Our starting design is a nanobody that sits against the endoribonuclease HigB with all three of its binding loops, the CDRs.

The target sequence: MIKSFRSRALKRFWGKGDASGLRPDWVKKITRQLDLLDQAVRPEDMDVVSYGFHALTGDRAGRFSVTVSRNWRLTFGFDGPDAVDVDVEDYHGS

The starting nanobody: QVQLQESGGGLVQPGGSLRLSCAASGFTLSNDRMSWVRQAPGEGREWVSSITSIGDSTTYADSVKGRFTIARDNVKNTLYLLMDSLKSDDTAVYYCARRERLYFKYIISWGQGTQVTVSS

Backbone model:
């Protein structure tokens, strides 16, 4: 289950279907990724072909990443079986 | 009507084993994330284990990892918790829980629970 978001745009989208804060070309992929993340019980459930799933390191240790677009990632942590602090991040602009 | 009914609890000695069952009716159990949660006397509910509807992925609380196994039987529409190497700290009422998402909200359904007592 997704329990929390860092991204206000993702929170509005997931919580009430308001996609206005997302780029239109992301919406289909983010929808599939969030649906899977909601069903997940561990981070590795997001290790799907073409998602580029990997764990983050350093000061972001304990977080995970999947690819939304060339320069953008869906990132998240886990607390037990639940996804937390879900965000969309610029891969090259961080 | 959606129902969850736990069974298989009882009194067992430390180091013993039990198999808990959760019979589901009114929905197809394999379509939803399912969990086991326990509550010891005077304590809050503690998450024990979950299984996905997708790929049969499982996860466990650190306190039970390596001793407990969650499984489901799609033919019988039944969730199981196989408990080995039981300790006195495992004494609790064990509930199965169904999580579903309806539109933009979550609905959690609970069974009545089954008592597990590990006497020492």
């Amino acid at each position: 289950m997704i329990k929390s978001f860092r991204s206000r745009a993702l929170k509005r989208f997931w919580g009430k279907g308001d996609a206005s804060g997302l780029r239109p070309d992301w919406v289909k992929k983010i929808t599939r990724q969030l649906d899977l993340l909601d069903q997940a019980v561990r981070p590795e459930d997001m290790d799907v072909v073409s998602y580029g799933f990997h764990a983050l390191t350093g000061d972001r240790a304990g977080r995970f990443s999947v690819t939304v677009s060339r320069n953008w990632r869906l990132t998240f942590g886990f607390d037990g079986p639940d996804a937390v602090d879900v965000d969309v991040e610029d891969y090259h602009g961080s | 009507q959606v129902q969850l009914q736990e069974s298989g609890g009882g009194l067992v000695q430390p180091g013993g084993s039990l198999r808990l069952s959760c019979a589901a009716s009114g929905f197809t159990l394999s379509n939803d994330r399912m969990s086991w949660v326990r509550q010891a006397p005077g304590e809050g509910r503690e998450w024990v284990s979950s299984i996905t509807s997708i790929g049969d992925s499982t996860t466990y609380a650190d306190s039970v990892k390596g001793r407990f196994t969650i499984a489901r039987d799609n033919v019988k529409n039944t969730l199981y918790l196989l408990m080995d190497s039981l300790k006195s700290d495992d004494t609790a009422v064990y509930y199965c829980a169904r999580r579903e998402r309806l539109y933009f909200k979550y609905i959690i359904s609970w069974g009545q629970g089954t008592q597990v007592t590990v006497s020492s």

Numbering is sequential along each chain, and residues belong to the binder unless assigned to HigB. Arg33 in CDR1 forms a salt bridge with HigB Asp82. CDR2 gathers around HigB Val41, while framework Trp47 rests on HigB Gly80 and Pro81. CDR3 reaches HigB Met1, Asp38 and the stretch from Trp14 to Gly17. Every structure and binding effect here is a prediction, presumably a reasonable guess, and none is measured.

Each mutant is compared with the parent sequence, the best design so far.

## Positions 57 and 101

Would you expect Ser57 to Val with Arg101 to Glu to loosen the hold on HigB? Yes, the predicted hold is far looser. Ser57 hydrogen bonds to HigB Asp45, and Arg101 lies against HigB Trp14 and bonds to its backbone. Neither new side chain can donate such a bond, and the mutant finds no reliable placement. Either substitution could be responsible.

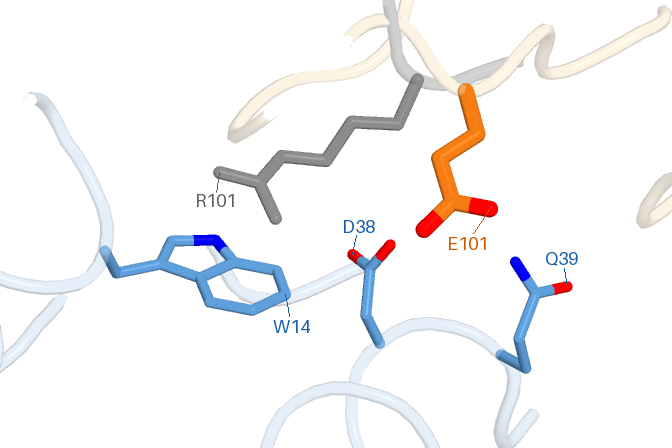
Arg101 to Glu is overlaid on the parent pose near HigB Trp14, Asp38 and Gln39, with the old side chain gray, the new one orange and target residues blue. Here and below, any dashes link polar atoms that lie close in one sampled model; the text counts only contacts that most of the models share.

## Positions 33 and 59

How does Arg33 to Tyr with Thr59 to Lys change binding? It severely erodes predicted binding, leaving the pose uncertain. Tyrosine cannot keep the salt bridge to HigB Asp82, and lysine brings charge to where Thr59 touches the nonpolar HigB Val41 and Pro81. Both are plausible costs.

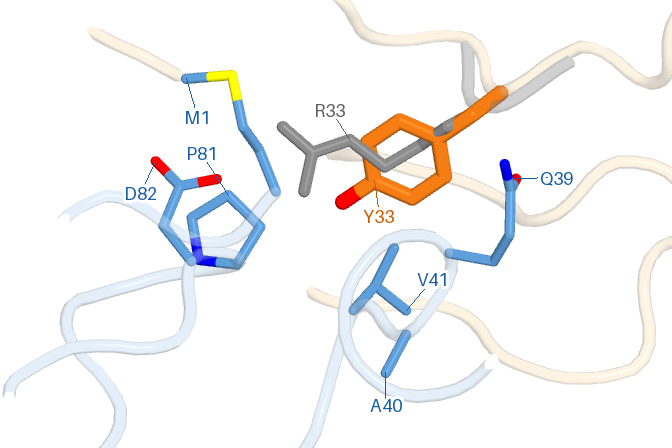
Arg33 to Tyr is overlaid on the parent pose near HigB Val41, Pro81 and Asp82.

## Position 104

Does Phe104 to Gln hurt binding? Yes, it is predicted to hurt badly. This CDR3 ring covers HigB Gly15, Lys16 and Gly17, where a helix gives way to a loop. Glycines expose backbone on which a flat ring can rest. Flexible, polar glutamine probably covers it poorly, and no convincing complex emerges.

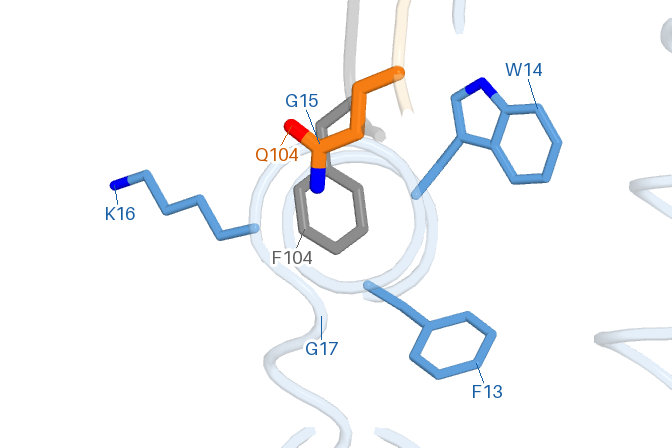
Phe104 to Gln is shown with HigB Gly15, Lys16 and Gly17.

## Position 106

Does Tyr106 to Asn make the nanobody bind better? No, it is predicted to bind far worse. Tyr106 leans on HigB Met1 and Asp38 and hydrogen bonds to HigB Trp14 and Asp38. The mutant has no dependable pose, perhaps because, in this parent sequence, nothing makes up for asparagine's shorter reach.

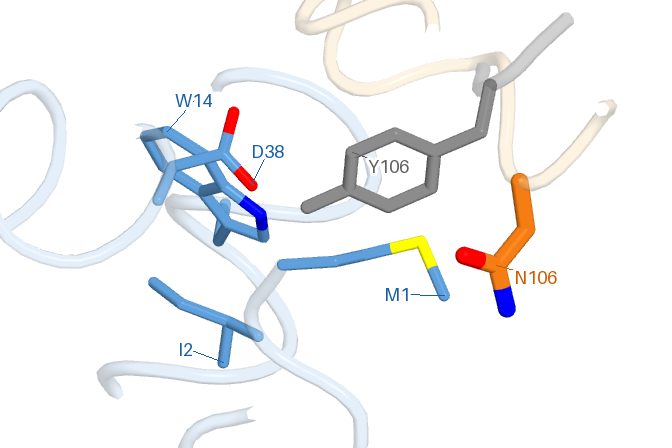
Tyr106 to Asn is overlaid on the parent pose near HigB Met1, Trp14 and Asp38.

## Positions 99 and 106

Does Arg99 to Tyr with Tyr106 to Asn give HigB a stronger partner? Yes, a far stronger predicted partner, which becomes the parent sequence. Arg99 touches HigB Met1 and forms a salt bridge with HigB Asp38. Tyr99 lies against both and hydrogen bonds to that aspartate, while Asn106 keeps only the methionine contact. Arg33 gains packing on HigB Gln39 and a bond to the HigB Ala40 backbone but stops packing on HigB Pro81, and Ser53 loses its bond to HigB Gln39.

Only position 99 separates this mutant from the previous one, so Tyr99 makes the difference when Asn106 is present. Its ring may take over the job of the ring removed from 106.

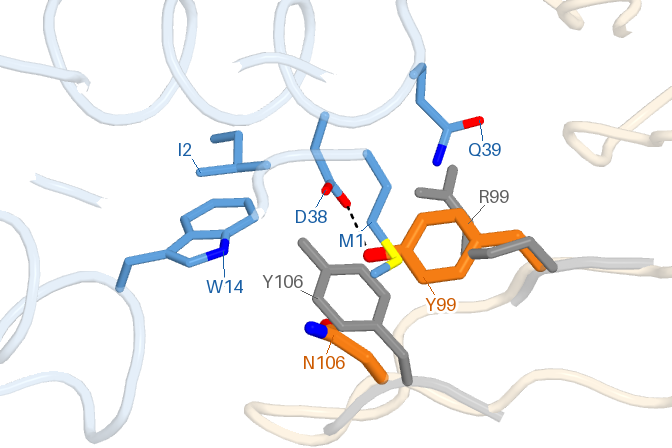
Arg99 to Tyr and Tyr106 to Asn are shown with HigB Met1, Trp14 and Asp38.

## Positions 58 and 104

Is binding lost with Thr58 to Tyr and Phe104 to Thr? Yes, computed binding declines steeply, with no clear docking position. Thr58 only grazes HigB Val41 and Arg42. Losing the ring at 104 is the likelier cause, given the glutamine result, though the bulky tyrosine may contribute.

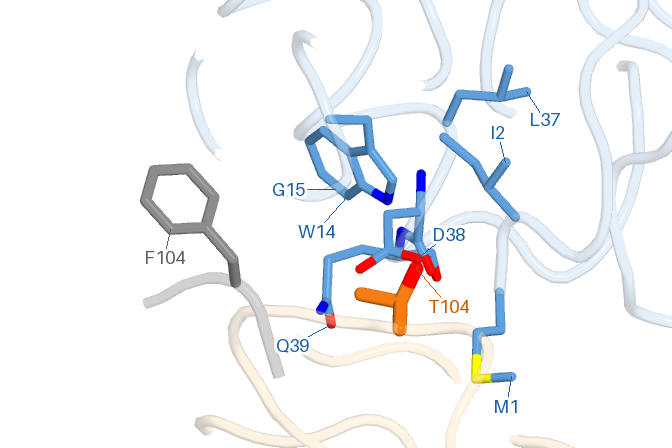
Phe104 to Thr is overlaid on the parent pose, with HigB Trp14, Gly15 and Asp38 drawn.

## Positions 57 and 104

Would you expect Ser57 to Tyr with Phe104 to Asn to loosen the hold? Yes, the modelled hold loosens greatly, and the placement is unresolved. Tyrosine may be too large to reproduce serine's bond to HigB Asp45, while asparagine offers little surface to HigB Gly15 through Gly17.

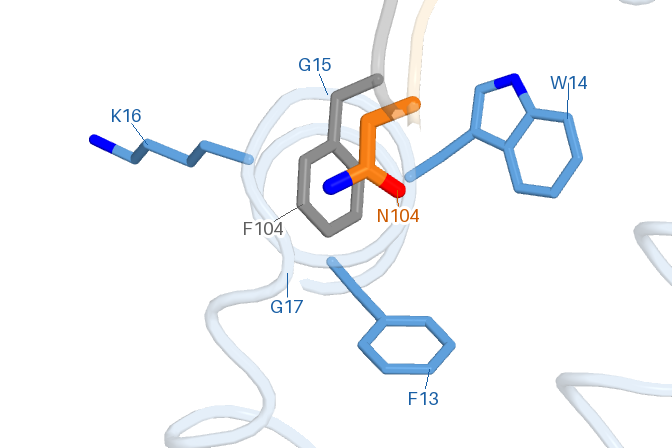
Phe104 to Asn is overlaid on the parent pose near HigB Gly15, Lys16 and Gly17.

## Position 101

How does Arg101 to Met change binding? It sharply erodes predicted binding. Methionine is long and flexible like arginine, but its side chain cannot donate a hydrogen bond to the HigB Trp14 backbone. No trustworthy pose remains, suggesting that this site needs arginine's polar, charged tip.

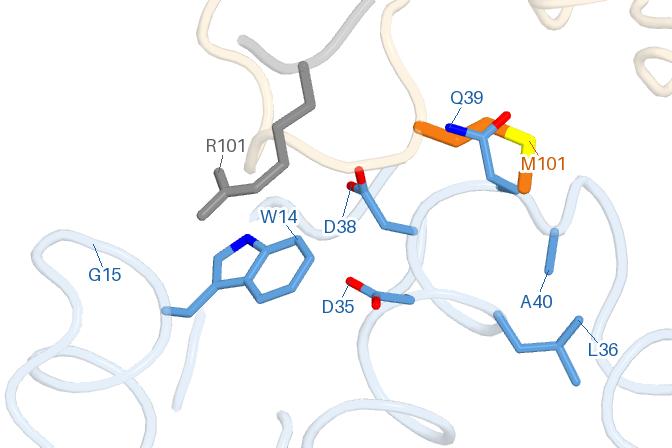
Arg101 to Met is overlaid on the parent pose near HigB Trp14, Asp35 and Asp38.

## Positions 33 and 99

Does Arg33 to Glu with Tyr99 to Arg hurt binding? Yes, predicted binding suffers heavily, and the complex is poorly defined. Glutamate probably repels HigB Asp82 and cannot replace arginine's bonds to the backbone of HigB Ala40 and Pro81. Restoring Arg99 also recreates the unfavorable pairing with Asn106.

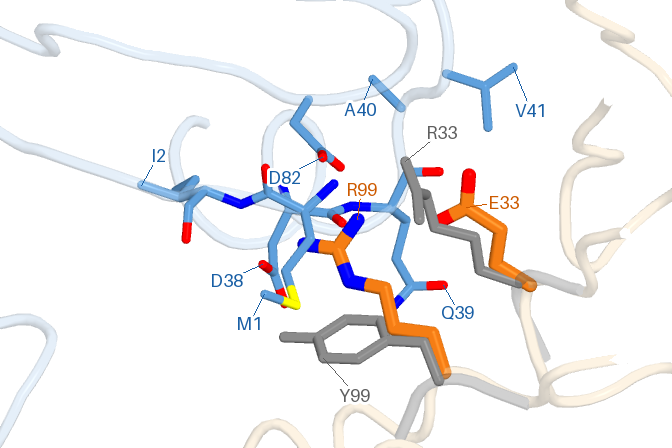
Arg33 to Glu and Tyr99 to Arg are overlaid on the parent pose near HigB Met1, Asp38 and Asp82.

## Positions 52 and 99

Does Thr52 to Ile with Tyr99 to Arg improve binding? No, the mutant is expected to bind far worse, and it lacks a settled pose. Thr52 touches HigB Val41 and bonds to the HigB Gln39 backbone. Isoleucine has no hydroxyl for that bond, but losing the ring at 99 might alone explain the result.

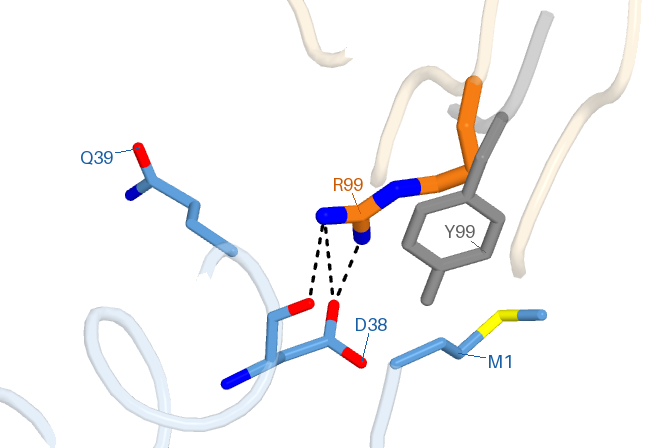
Tyr99 to Arg is shown with HigB Met1, Asp38 and Gln39.

## Position 99

Does Tyr99 to His give HigB a stronger partner? No, a far weaker one in the prediction, with no reliable placement. Histidine is aromatic but shorter, and it may be unable both to cover HigB Met1 and to bond to HigB Asp38 as tyrosine does.

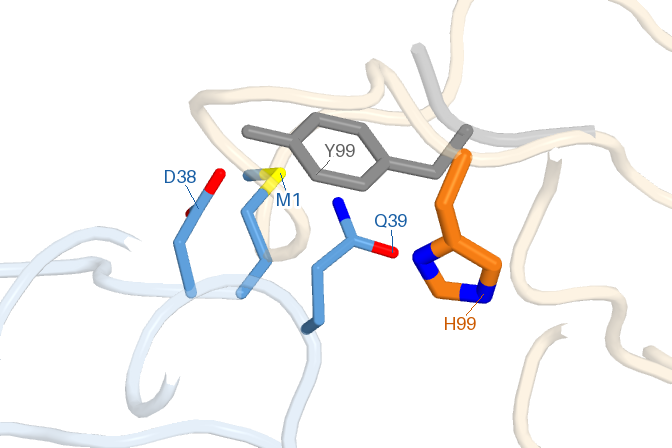
Tyr99 to His is overlaid on the parent pose near HigB Met1, Asp38 and Gln39.

## Position 58

Is binding lost with Thr58 to Val? No, predicted binding rises, and Val58 joins the parent sequence. The substitution swaps a hydroxyl for a methyl group in CDR2. Old and new residues alike only brush HigB Val41 and Arg42, so the contacts do not explain the gain.

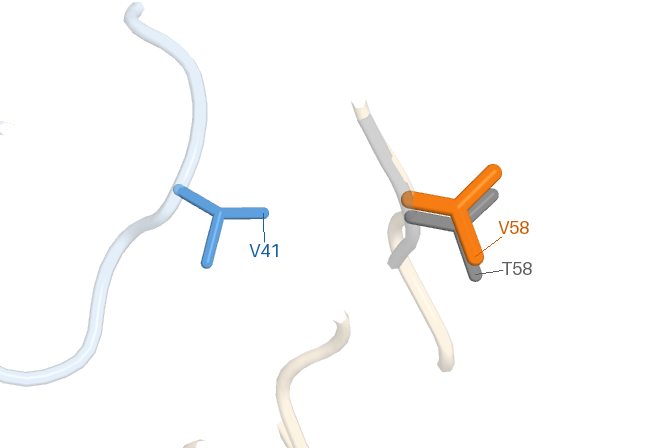
Thr58 to Val is shown with HigB Val41.

## Positions 52 and 104

Would you expect Thr52 to Phe with Phe104 to Leu to loosen the hold? Yes, the computed hold is far looser and the pose doubtful. Phenylalanine at 52 lacks the hydroxyl for the HigB Gln39 backbone and may crowd HigB Val41. Leucine keeps 104 hydrophobic but is not flat. We cannot separate these effects.

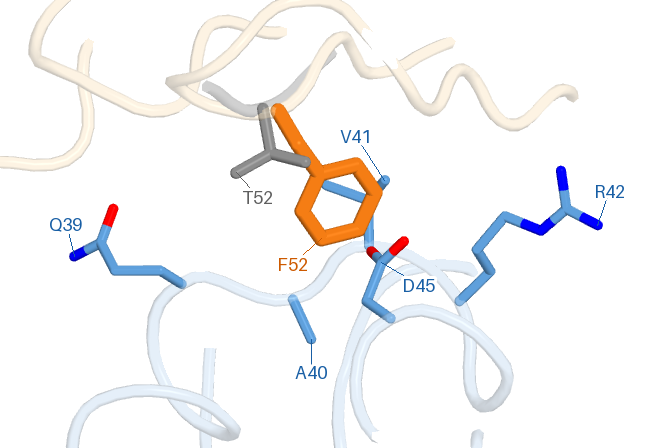
Thr52 to Phe is overlaid on the parent pose near HigB Gln39, Ala40 and Val41.

## Positions 55 and 100

How does Gly55 to Arg with Glu100 to Val change binding? It boosts predicted binding, and both substitutions enter the parent sequence. Gly55 makes no lasting contact, whereas Arg55 hydrogen bonds to the backbone of HigB Glu44 and Asp45. Neighboring Ile54 gains packing against HigB Ala40 and Asp45.

Position 100 has no consistent contact before or after. The new bonds point to Arg55, but removing a negative charge could also help against this acidic surface, so neither earns sole credit.

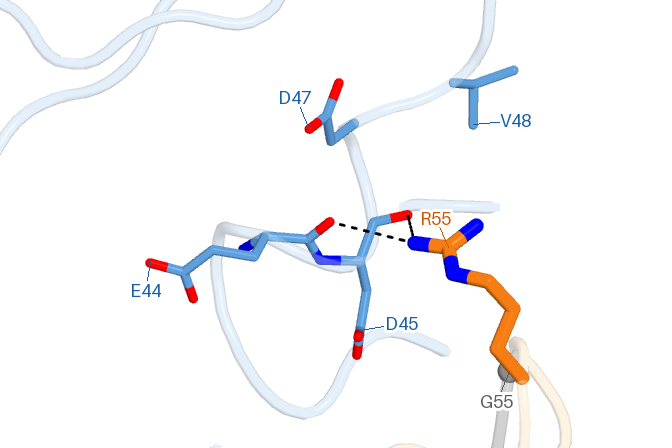
Gly55 to Arg is shown with HigB Glu44, Asp45, Asp47 and Val48.

## Positions 59 and 99

Does Thr59 to Glu with Tyr99 to Arg hurt binding? Yes, modelled binding falls a long way. Thr59 rests on HigB Val41 and Pro81, and Tyr99 on HigB Met1 and Asp38, but neither replacement keeps a stable contact. Arg55 also loses its bond to the HigB Asp45 backbone. Glutamate probably suits the nonpolar patch poorly, although the change at 99 could suffice.

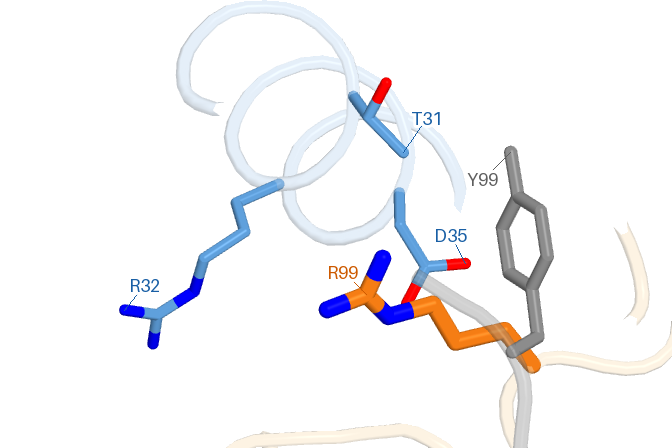
Tyr99 to Arg is shown near HigB Thr31, Arg32 and Asp35, with the parent overlaid on the mutant's pose.

## Positions 57 and 104 again

Does Ser57 to Lys with Phe104 to Ser make the nanobody bind better? No, it is predicted to bind far worse, without a credible pose. Lysine could in principle pair with HigB Asp45, but it is much longer than the serine that bonds there. The missing ring at 104 may mask any benefit.

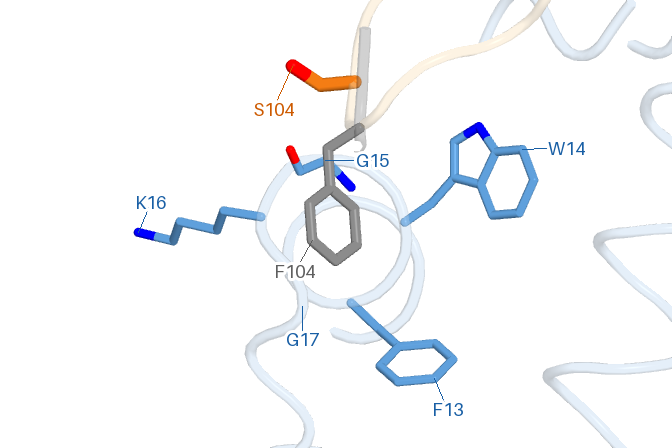
Phe104 to Ser is overlaid on the parent pose near HigB Gly15, Lys16 and Gly17.

## Positions 57 and 59

Does Ser57 to Glu with Thr59 to Ile give HigB a stronger partner? No, a far weaker predicted one, whose position is uncertain. Isoleucine seems compatible with HigB Val41 and Pro81, whereas glutamate puts a negative charge where serine bonds to HigB Asp45. Repulsion is a reasonable inference, though neither substitution is tested alone.

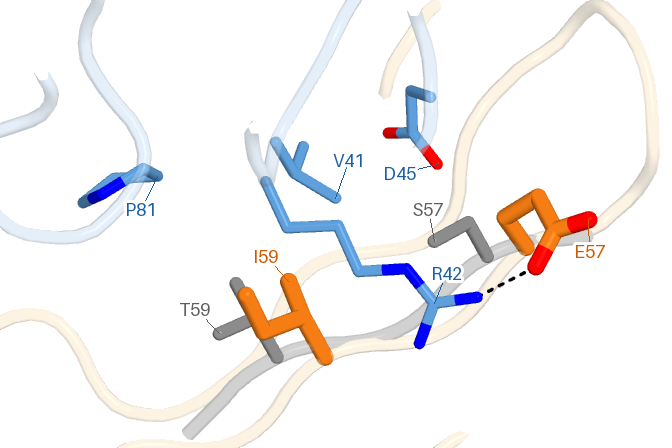
Ser57 to Glu and Thr59 to Ile are shown with HigB Val41, Asp45 and Pro81.

## What HigB wants from a binder

The best design of the series: QVQLQESGGGLVQPGGSLRLSCAASGFTLSNDRMSWVRQAPGEGREWVSSITSIRDSVTYADSVKGRFTIARDNVKNTLYLLMDSLKSDDTAVYYCARYVRLYFKNIISWGQGTQVTVSS

It carries Gly55 to Arg, Thr58 to Val, Arg99 to Tyr, Glu100 to Val and Tyr106 to Asn. Its predicted binding is far better than the starting design's, and its interface is confidently modelled.

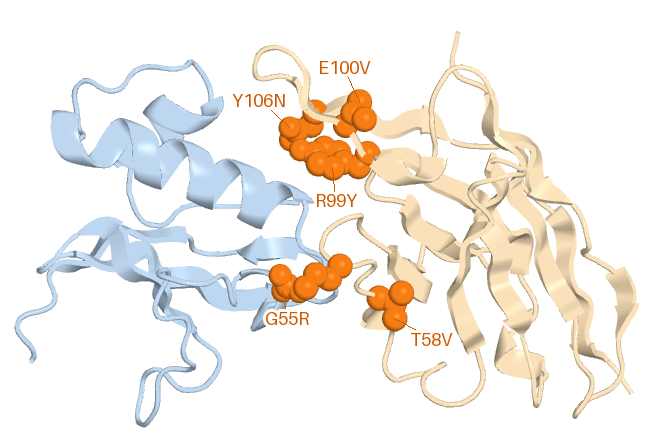
The whole final complex is shown with HigB pale blue, the nanobody pale orange and the side chains that differ from the start as orange spheres.

In CDR3, the predictions favor tyrosine at 99 against HigB Met1 and Asp38, accompanied by Asn106. They also favor arginine at 101 for the HigB Trp14 backbone and phenylalanine at 104 over HigB Gly15 through Gly17. Single substitutions support the choices at 99, 101 and 104.

Elsewhere the evidence comes mostly from contacts and paired substitutions. The predictions favor arginine at 33 facing HigB Asp82, with Trp47, Ser50, Thr52 and Thr59 fitting around HigB Val41 and Pro81. Near HigB Asp45 they favor hydrophobic Ile54, a long hydrogen bond donor in Arg55 and a small one in Ser57. Valine is preferred at 58 for no evident reason.

The predictions argue against placing acidic residues opposite HigB's aspartates, enlarging the small hydroxyl residues of CDR2, removing the ring at 104, and leaving both 99 and 106 without a tyrosine. Asn106 fares very differently beside Arg99 and Tyr99, so judge those positions together.